Designing an antibody against a TerB family tellurite resistance protein

The target is a TerB family tellurite resistance protein from a Flavobacteriales bacterium: MERRDLIKDELERIGKAISQLLANFLALKTNGNIAMAIENTNKQLKEELDIDVELMLTLQQQVFAEYLESKKLTPQHIEILIDYFFETGSSLKDFHQERARIILNKALEMIDFINNNSKTYSFERKGKEDKIRELIRTLKN

The starting antibody Fv, numbered sequentially along each chain, is: VH: EVQLQQPGPVLVKPGPSVKISCKASGFTFNNDPTHWVKQSHGKSLEWIGLVASRYGITYYNQQFKGKATLTVDTSSSTAYMDLNSLTSEDSAVYYCTRVGSPDIPSYVWGTGTTVTVSS VL: QIVLTQSPALMAASPGEKVTITCSVSSSSSLNQVHWYQQKSETSPKPWIYGTSNLASGVPVRFSGSGSGTSYSLTISSMEAEDAATYYCQQGNNLPFTFGGGTKLEIK

In silico complex, binder last:
Amino acid sequence: MERRDLIKDELERIGKAISQLLANFLALKTNGNIAMAIENTNKQLKEELDIDVELMLTLQQQVFAEYLESKKLTPQHIEILIDYFFETGSSLKDFHQERARIILNKALEMIDFINNNSKTYSFERKGKEDKIRELIRTLKN
Amino acid sequence: EVQLQQPGPVLVKPGPSVKISCKASGFTFNNDPTHWVKQSHGKSLEWIGLVASRYGITYYNQQFKGKATLTVDTSSSTAYMDLNSLTSEDSAVYYCTRVGSPDIPSYVWGTGTTVTVSS
Amino acid sequence: QIVLTQSPALMAASPGEKVTITCSVSSSSSLNQVHWYQQKSETSPKPWIYGTSNLASGVPVRFSGSGSGTSYSLTISSMEAEDAATYYCQQGNNLPFTFGGGTKLEIK
Repeated sequence: MERRDLIKDELERIGKAISQLLANFLALKTNGNIAMAIENTNKQLKEELDIDVELMLTLQQQVFAEYLESKKLTPQHIEILIDYFFETGSSLKDFHQERARIILNKALEMIDFINNNSKTYSFERKGKEDKIRELIRTLKN
Repeated sequence: EVQLQQPGPVLVKPGPSVKISCKASGFTFNNDPTHWVKQSHGKSLEWIGLVASRYGITYYNQQFKGKATLTVDTSSSTAYMDLNSLTSEDSAVYYCTRVGSPDIPSYVWGTGTTVTVSS
Repeated sequence: QIVLTQSPALMAASPGEKVTITCSVSSSSSLNQVHWYQQKSETSPKPWIYGTSNLASGVPVRFSGSGSGTSYSLTISSMEAEDAATYYCQQGNNLPFTFGGGTKLEIK
């Protein structure tokens, strides 16, 4: 197997792993305590993929962009993380509004990161951005 | 109210496949995953997996990987489960289920489909 | 995967008796909560108790749930004939979701 094939296989493995963690979160939040579901999923992201969500929530924009680059995640990987942040923020909106706002703003920062680095328009990504911004507006009630 | 309608009993021979539908009504189908559960006669409930159509994601119990395939048609609000390579061990009642309200982990269960695999 | 052990597998109770059904896991699999379902013959399971202690809609107040960690229970303070059914506990802490083996409760 050539080195390029091994790199492609690793990127596909990471994408599948993030997708499986999102599926796990979606199942756990509807069948268990939302806080537990977030804690378990964040722990797995850190242990299995070295993606530290709690750290990400504390990083300023420029340091956050450098963090994402250091993980060598593809735009497709980051899209799945955006979906995860959207789902966790949405789940917390009635229980922990300030934490939900922080999470949702970080999802917007990830969207900006992809837009700045890919220079391509995505109708689906714009739709995600619009949904996230609308949800944030509801938090100021 | 969310209702999950499944077909009635199915009698099939070993070998081929069967596709079971789960039609949702009363709620937005794409907000929560649809889960599938098997209940063999005289046995407990076994979780097969889920489909989350919003994200194009499936998750299977390892015991059912290769046996079951979960799909969704969002335009008709219908989830599907295909069971392949049928044997007598696949004879069971199959349920679909999903959360009836996003704020309460209280599941609505489908009407159930009895599959009988008979030689 | 997490194994839930229900006890007893089968029991009978007279009207008015207190009934307790247990659901346990090994100490290595401590849970935050369990859910309970009631299933009558030839019907779909019904959500009965969620989040260990919250009664589902329409469940009589004679039912209660309790427990933590590795041991959980469903209690009926005063048995009634309509309570005869099979009861299942379920964990939603980890995928795959798993169910207990069931407790068949009969009326004497």

All structures and effects described here come from computational predictions of the binding interface, and none has been measured.

What does VL N94→Q do to the starting design, where this CDR-L3 asparagine only grazes the target's L28? By the model, the design is more likely to bind, and it becomes the reference. Glutamine also just grazes L28, but VL Q33 gains a hydrogen bond to the backbone of the target's N31, and VL F97 now rests against L28. The benefit may be indirect, with the longer amide helping its neighbors settle.

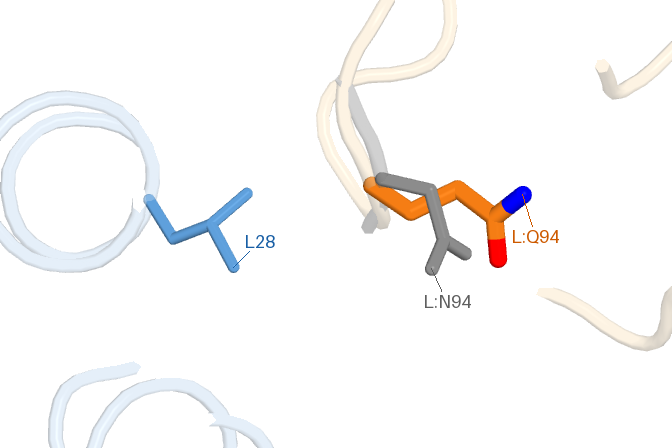
VL N94→Q near the target's L28, with the old side chain gray, the new one orange and the target blue. These views use one predicted model apiece and draw its polar contacts as dashes; only those that persist from model to model count as bonds in the text.

How does VH P33→M/Y107→N fare, given that the CDR-H1 proline lies against the target's L26 and the CDR-H3 tyrosine hydrogen-bonds to its T30 and N31? The model finds this design less likely to bind, so the reference stays. Methionine reaches both L26 and A27, while asparagine makes no lasting contact. It is probably too short to replace the tyrosine's bonds, though the two mutations cannot be judged separately here.

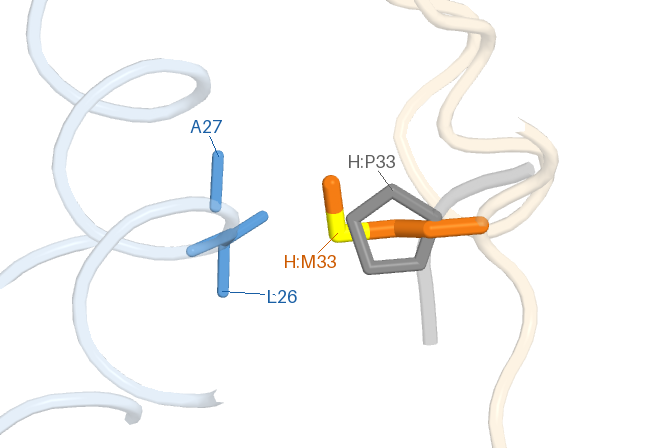
VH P33→M beside the target's L26 and A27.

VH L50, in CDR-H2, sits against the target's A27. What follows from VH L50→P? Binding becomes far less likely in the prediction, and the mutation is dropped. Proline still touches A27, but VH Y55 loses the target's E87 and VH I57 loses its L22. New polar contacts, from VH N31 to the target's E87 and VH R54 to its D83, do not compensate. Proline restricts the backbone and lacks an amide hydrogen, so it may distort the base of the loop.

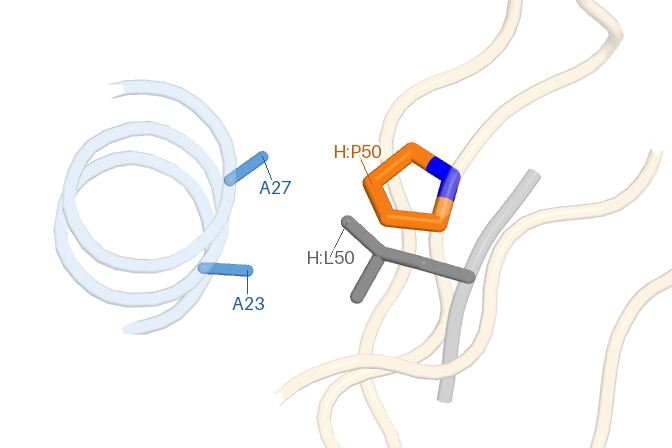
VH L50→P with the target's A23 and A27.

What about VH D103→G, at a CDR-H3 aspartate with no stable contact to the target? The design is predicted to be about as likely to bind, and the reference is unchanged. Glycine makes no contact either, so this side chain seems to matter little to the interface.

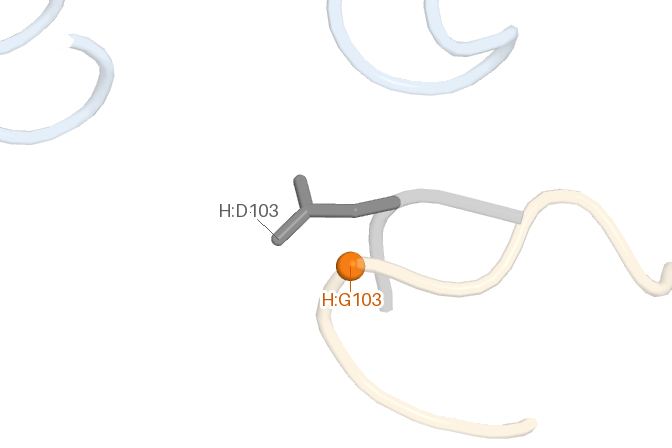
VH D103→G, with no target residue near enough to draw.

In CDR-L3, VL G92 brushes the target's L28, N31 and M36, while VL F97 presses against its A27, L28 and N31. Where does VL G92→N/F97→V lead? The model rates it far less likely to bind, and it is set aside. No reliable bound arrangement emerges, so there are no new contacts to read. Valine may leave a hollow where the aromatic ring was, or asparagine may disturb the loop.

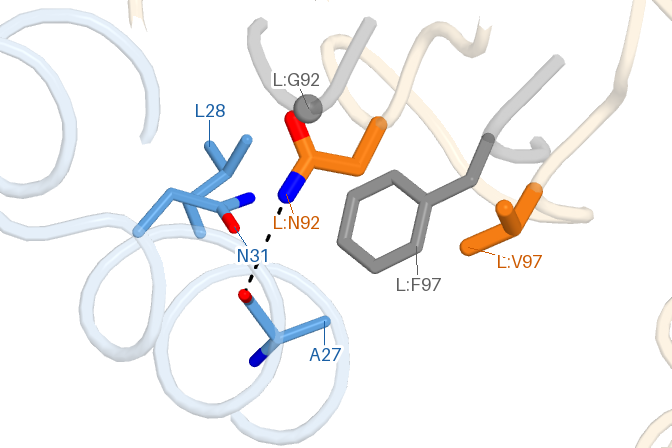
VL G92→N/F97→V with the target's A27, L28 and N31.

What happens with VH P33→K/Y55→F? The proline contacts the target's L26, and the CDR-H2 tyrosine lies across its L22, L26, D83 and E87, hydrogen-bonding to E87. This design is much less likely to bind, by the model, and the reference holds. The antibody cannot be placed on the target with confidence. Lysine brings a charge to a nonpolar contact and phenylalanine lacks the bonding hydroxyl, but this pair alone cannot show which matters.

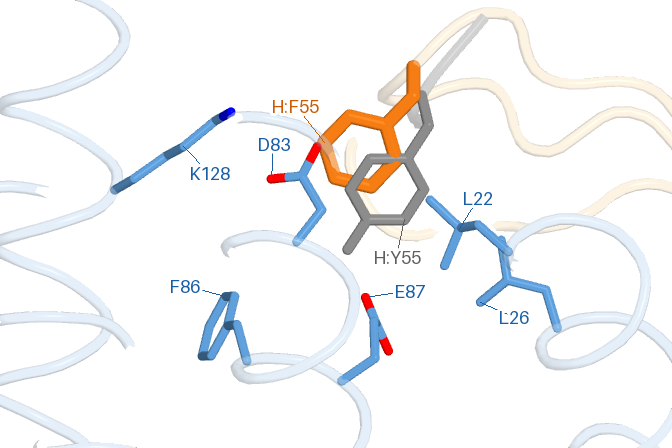
VH Y55→F among the target's L22, L26, D83, F86, E87 and K128.

How does VH P33→L, made alone, affect that same contact with the target's L26? The predicted likelihood of binding rises, and this design is the new reference. Leucine touches A27 as well as L26, probably covering more of the helix's nonpolar face than proline can. Methionine reaches the same residues, which hints that the earlier VH P33→M/Y107→N design suffers from losing its tyrosine.

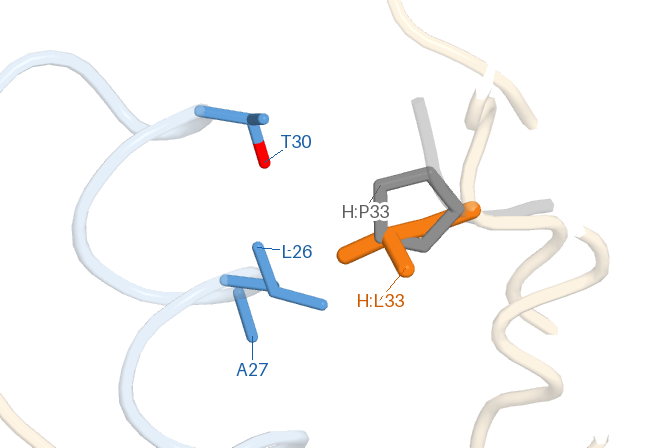
VH P33→L with the target's L26, A27 and T30.

VL Q33, in CDR-L1, hydrogen-bonds to the backbone of the target's N31, and VL G92 lightly touches its L28 and N31. What comes of VL Q33→T/G92→T? The model sees about the same chance of binding, so neither mutation is kept. VL T33 only skims N31, while VL T92 leans on it and forms a hydrogen bond. VH P105, VL N93 and VL F97 lose contact with the target's G32, M36 and N31, respectively. The gains and losses appear to cancel.

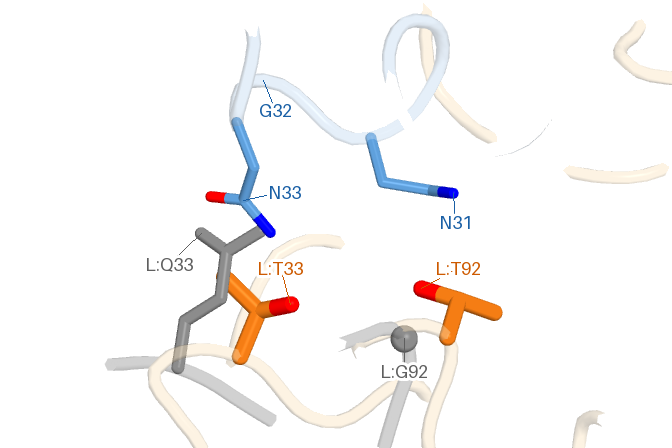
VL Q33→T/G92→T near the target's N31, G32 and N33.

What does VH D103→G do now that the reference carries VH L33, with the aspartate still making no steady contact? Again the predicted chance of binding hardly moves, and the aspartate stays. Glycine remains clear of the target. VL G92 gains a backbone hydrogen bond to the target's N33, and VH R54 no longer sits near its like-charged K131, but neither shift shows in the outcome.

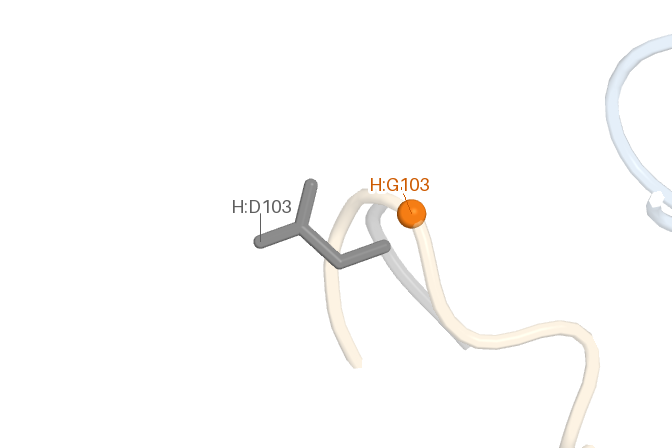
VH D103→G, again with no target residue close enough to show.

VH L33 covers the target's L26 and A27. How does the design respond to VH L33→K? It is far less likely to bind, according to the model, and leucine is retained. No dependable complex is predicted. Burying a charged amine against nonpolar side chains is probably costly, and lysine here could by itself account for the earlier VH P33→K/Y55→F result.

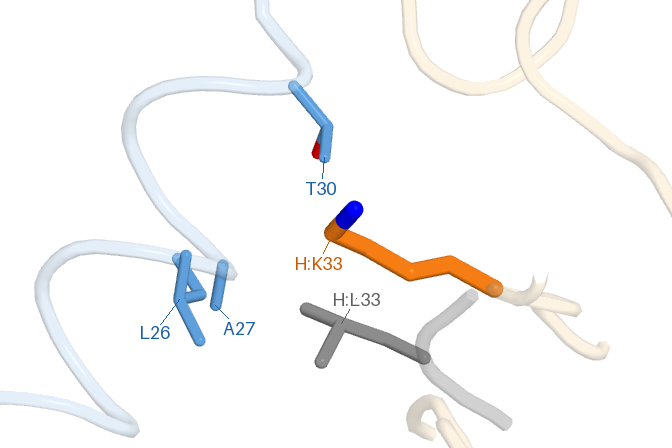
VH L33→K with the target's L26, A27 and T30.

And VL G92→L, where glycine just reaches the target's L28 and N31? Predicted binding is about as likely as before, which leaves the reference in place. Leucine rests on N31, while VH V99, VH P105 and VL N93 lose the target's T30, G32 and M36, respectively. As with threonine, added bulk seems to trade one contact for others. Because leucine fits, size alone is unlikely to explain the VL G92→N/F97→V result, and suspicion shifts toward the lost phenylalanine.

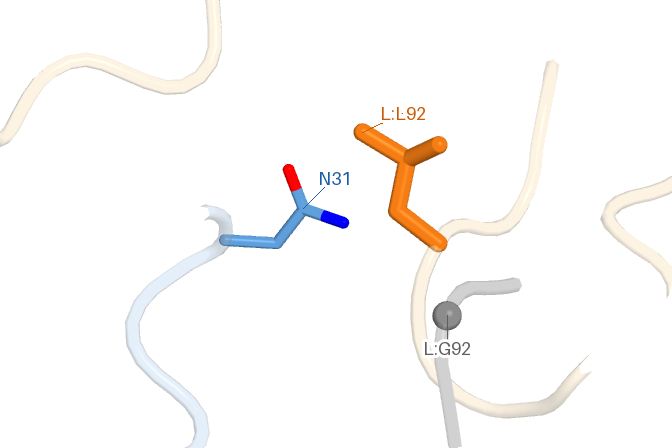
VL G92→L beside the target's N31.

What is the effect of VL Q94→I, at the glutamine that grazes the target's L28? The modelled design is less likely to bind, so glutamine remains. Isoleucine touches L28 just as faintly, and VL N93 loses the target's M36. With asparagine, glutamine and isoleucine all making so little direct contact, this position probably acts through the shape of CDR-L3.

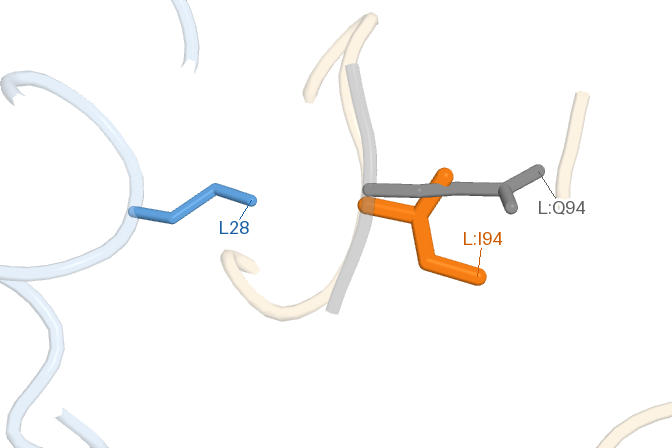
VL Q94→I near the target's L28.

VH Y55 spans the target's L22, L26, D83 and E87 and hydrogen-bonds to E87. What does VH Y55→S bring? By the model, the design is about equally likely to bind, and it is not adopted. Serine makes no lasting contact, VH R54 loses its salt bridge to the target's E87, and VH I57 leaves its L22 and A23. Meanwhile, VH Y59 gains the target's N24, and VL Q33 and VL G92 form hydrogen bonds to its G32 and N33. The antibody may shift its grip toward that loop, making the tyrosine more dispensable than it looks.

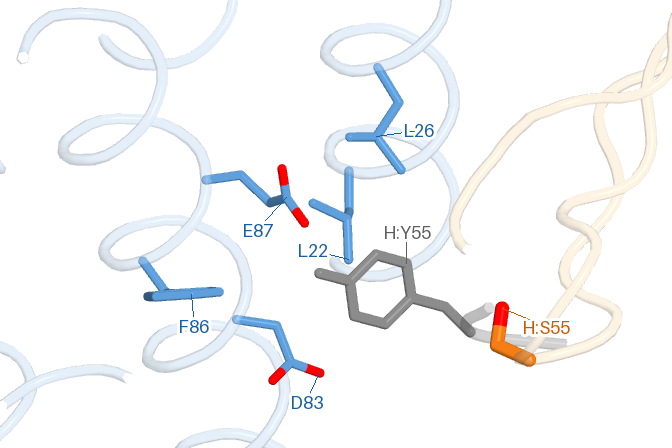
VH Y55→S with the target's L22, L26, D83, F86 and E87.

VH R54, in CDR-H2, forms a salt bridge with the target's E87 while lying near its positive K131, and VL N32, in CDR-L1, touches its M36. What results from VH R54→E/VL N32→Q? The model makes this design more likely to bind, and it takes over as the reference. Glutamate reverses the pattern, pairing with K131 while sitting near the negative E87, and glutamine keeps the M36 contact. The new salt bridge may be better placed, or the longer amide may fit better. The contacts do not settle it, and neither mutation is tested alone.

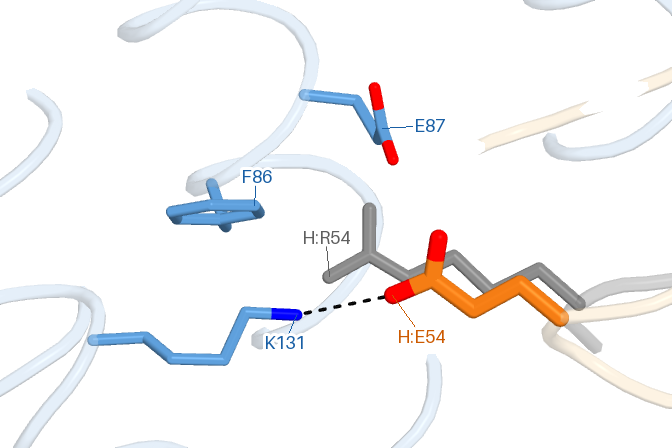
VH R54→E with the target's F86, E87 and K131.

What about VH I57→V/P105→G, where the CDR-H2 isoleucine contacts the target's S19, L22 and A23 and the CDR-H3 proline meets its N31? The computed chance of binding falls, and both mutations are discarded. Valine keeps only S19, and glycine has no stable contact. VH L33 and VH Y55 pick up the target's A23 and S19, respectively, but the tyrosine loses L26 and E87, and VH E54 nears the target's like-charged D83. Trimming both side chains probably loosens the fit, though their shares are unknown.

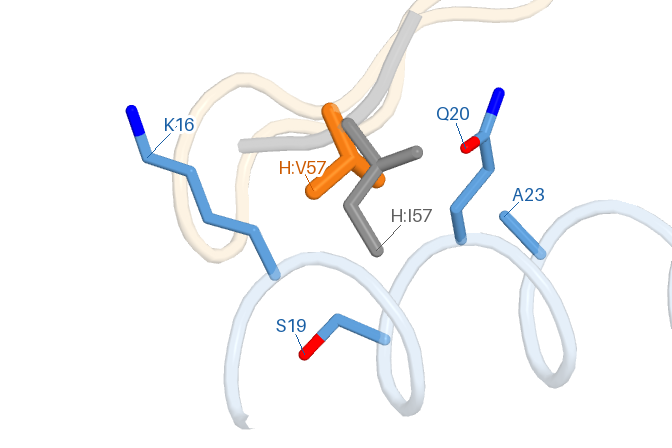
VH I57→V with the target's K16, S19, Q20 and A23, the old binder overlaid on the new pose.

The best design carries VH P33→L/R54→E and VL N32→Q/N94→Q. The model is confident in its interface and finds it far more likely to bind than the start. Its sequence is: VH: EVQLQQPGPVLVKPGPSVKISCKASGFTFNNDLTHWVKQSHGKSLEWIGLVASEYGITYYNQQFKGKATLTVDTSSSTAYMDLNSLTSEDSAVYYCTRVGSPDIPSYVWGTGTTVTVSS VL: QIVLTQSPALMAASPGEKVTITCSVSSSSSLQQVHWYQQKSETSPKPWIYGTSNLASGVPVRFSGSGSGTSYSLTISSMEAEDAATYYCQQGNQLPFTFGGGTKLEIK

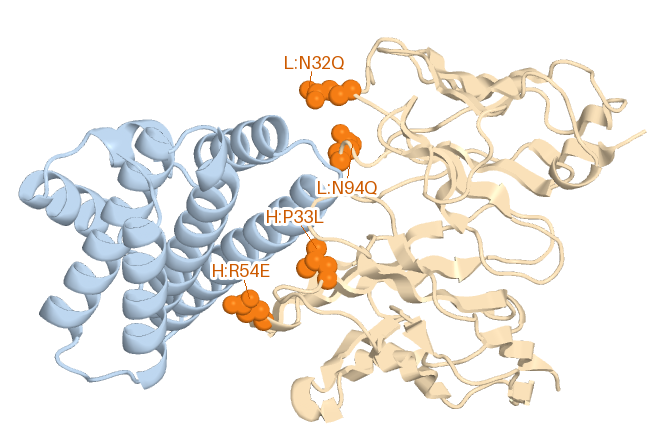
The final complex, with the target pale blue, the binder pale orange and the side chains that differ from the start as orange spheres.

The predictions favor nonpolar cover for the target's helix from S19 to L28, with leucine at VH 33 over L26 and A27, supported by VH L50, VH I57, VL L95 and VL F97. At the target's T30 and N31 they favor hydrogen-bonding side chains with enough reach, supplied by VH Y107, VL Q33 and VL H35. Glutamine is the preferred residue of those tried at VL 94, and glutamate at VH 54, facing the target's K131, is favored together with glutamine at VL 32, against its M36. VH 55, VH 103 and VL 92 tolerate some change without a predicted gain. The predictions argue against lysine at VH 33, proline at VH 50 and isoleucine at VL 94. Less certainly, since the evidence comes from paired mutations, they also discourage shrinking VH I57, VH P105, VH Y107 or VL F97.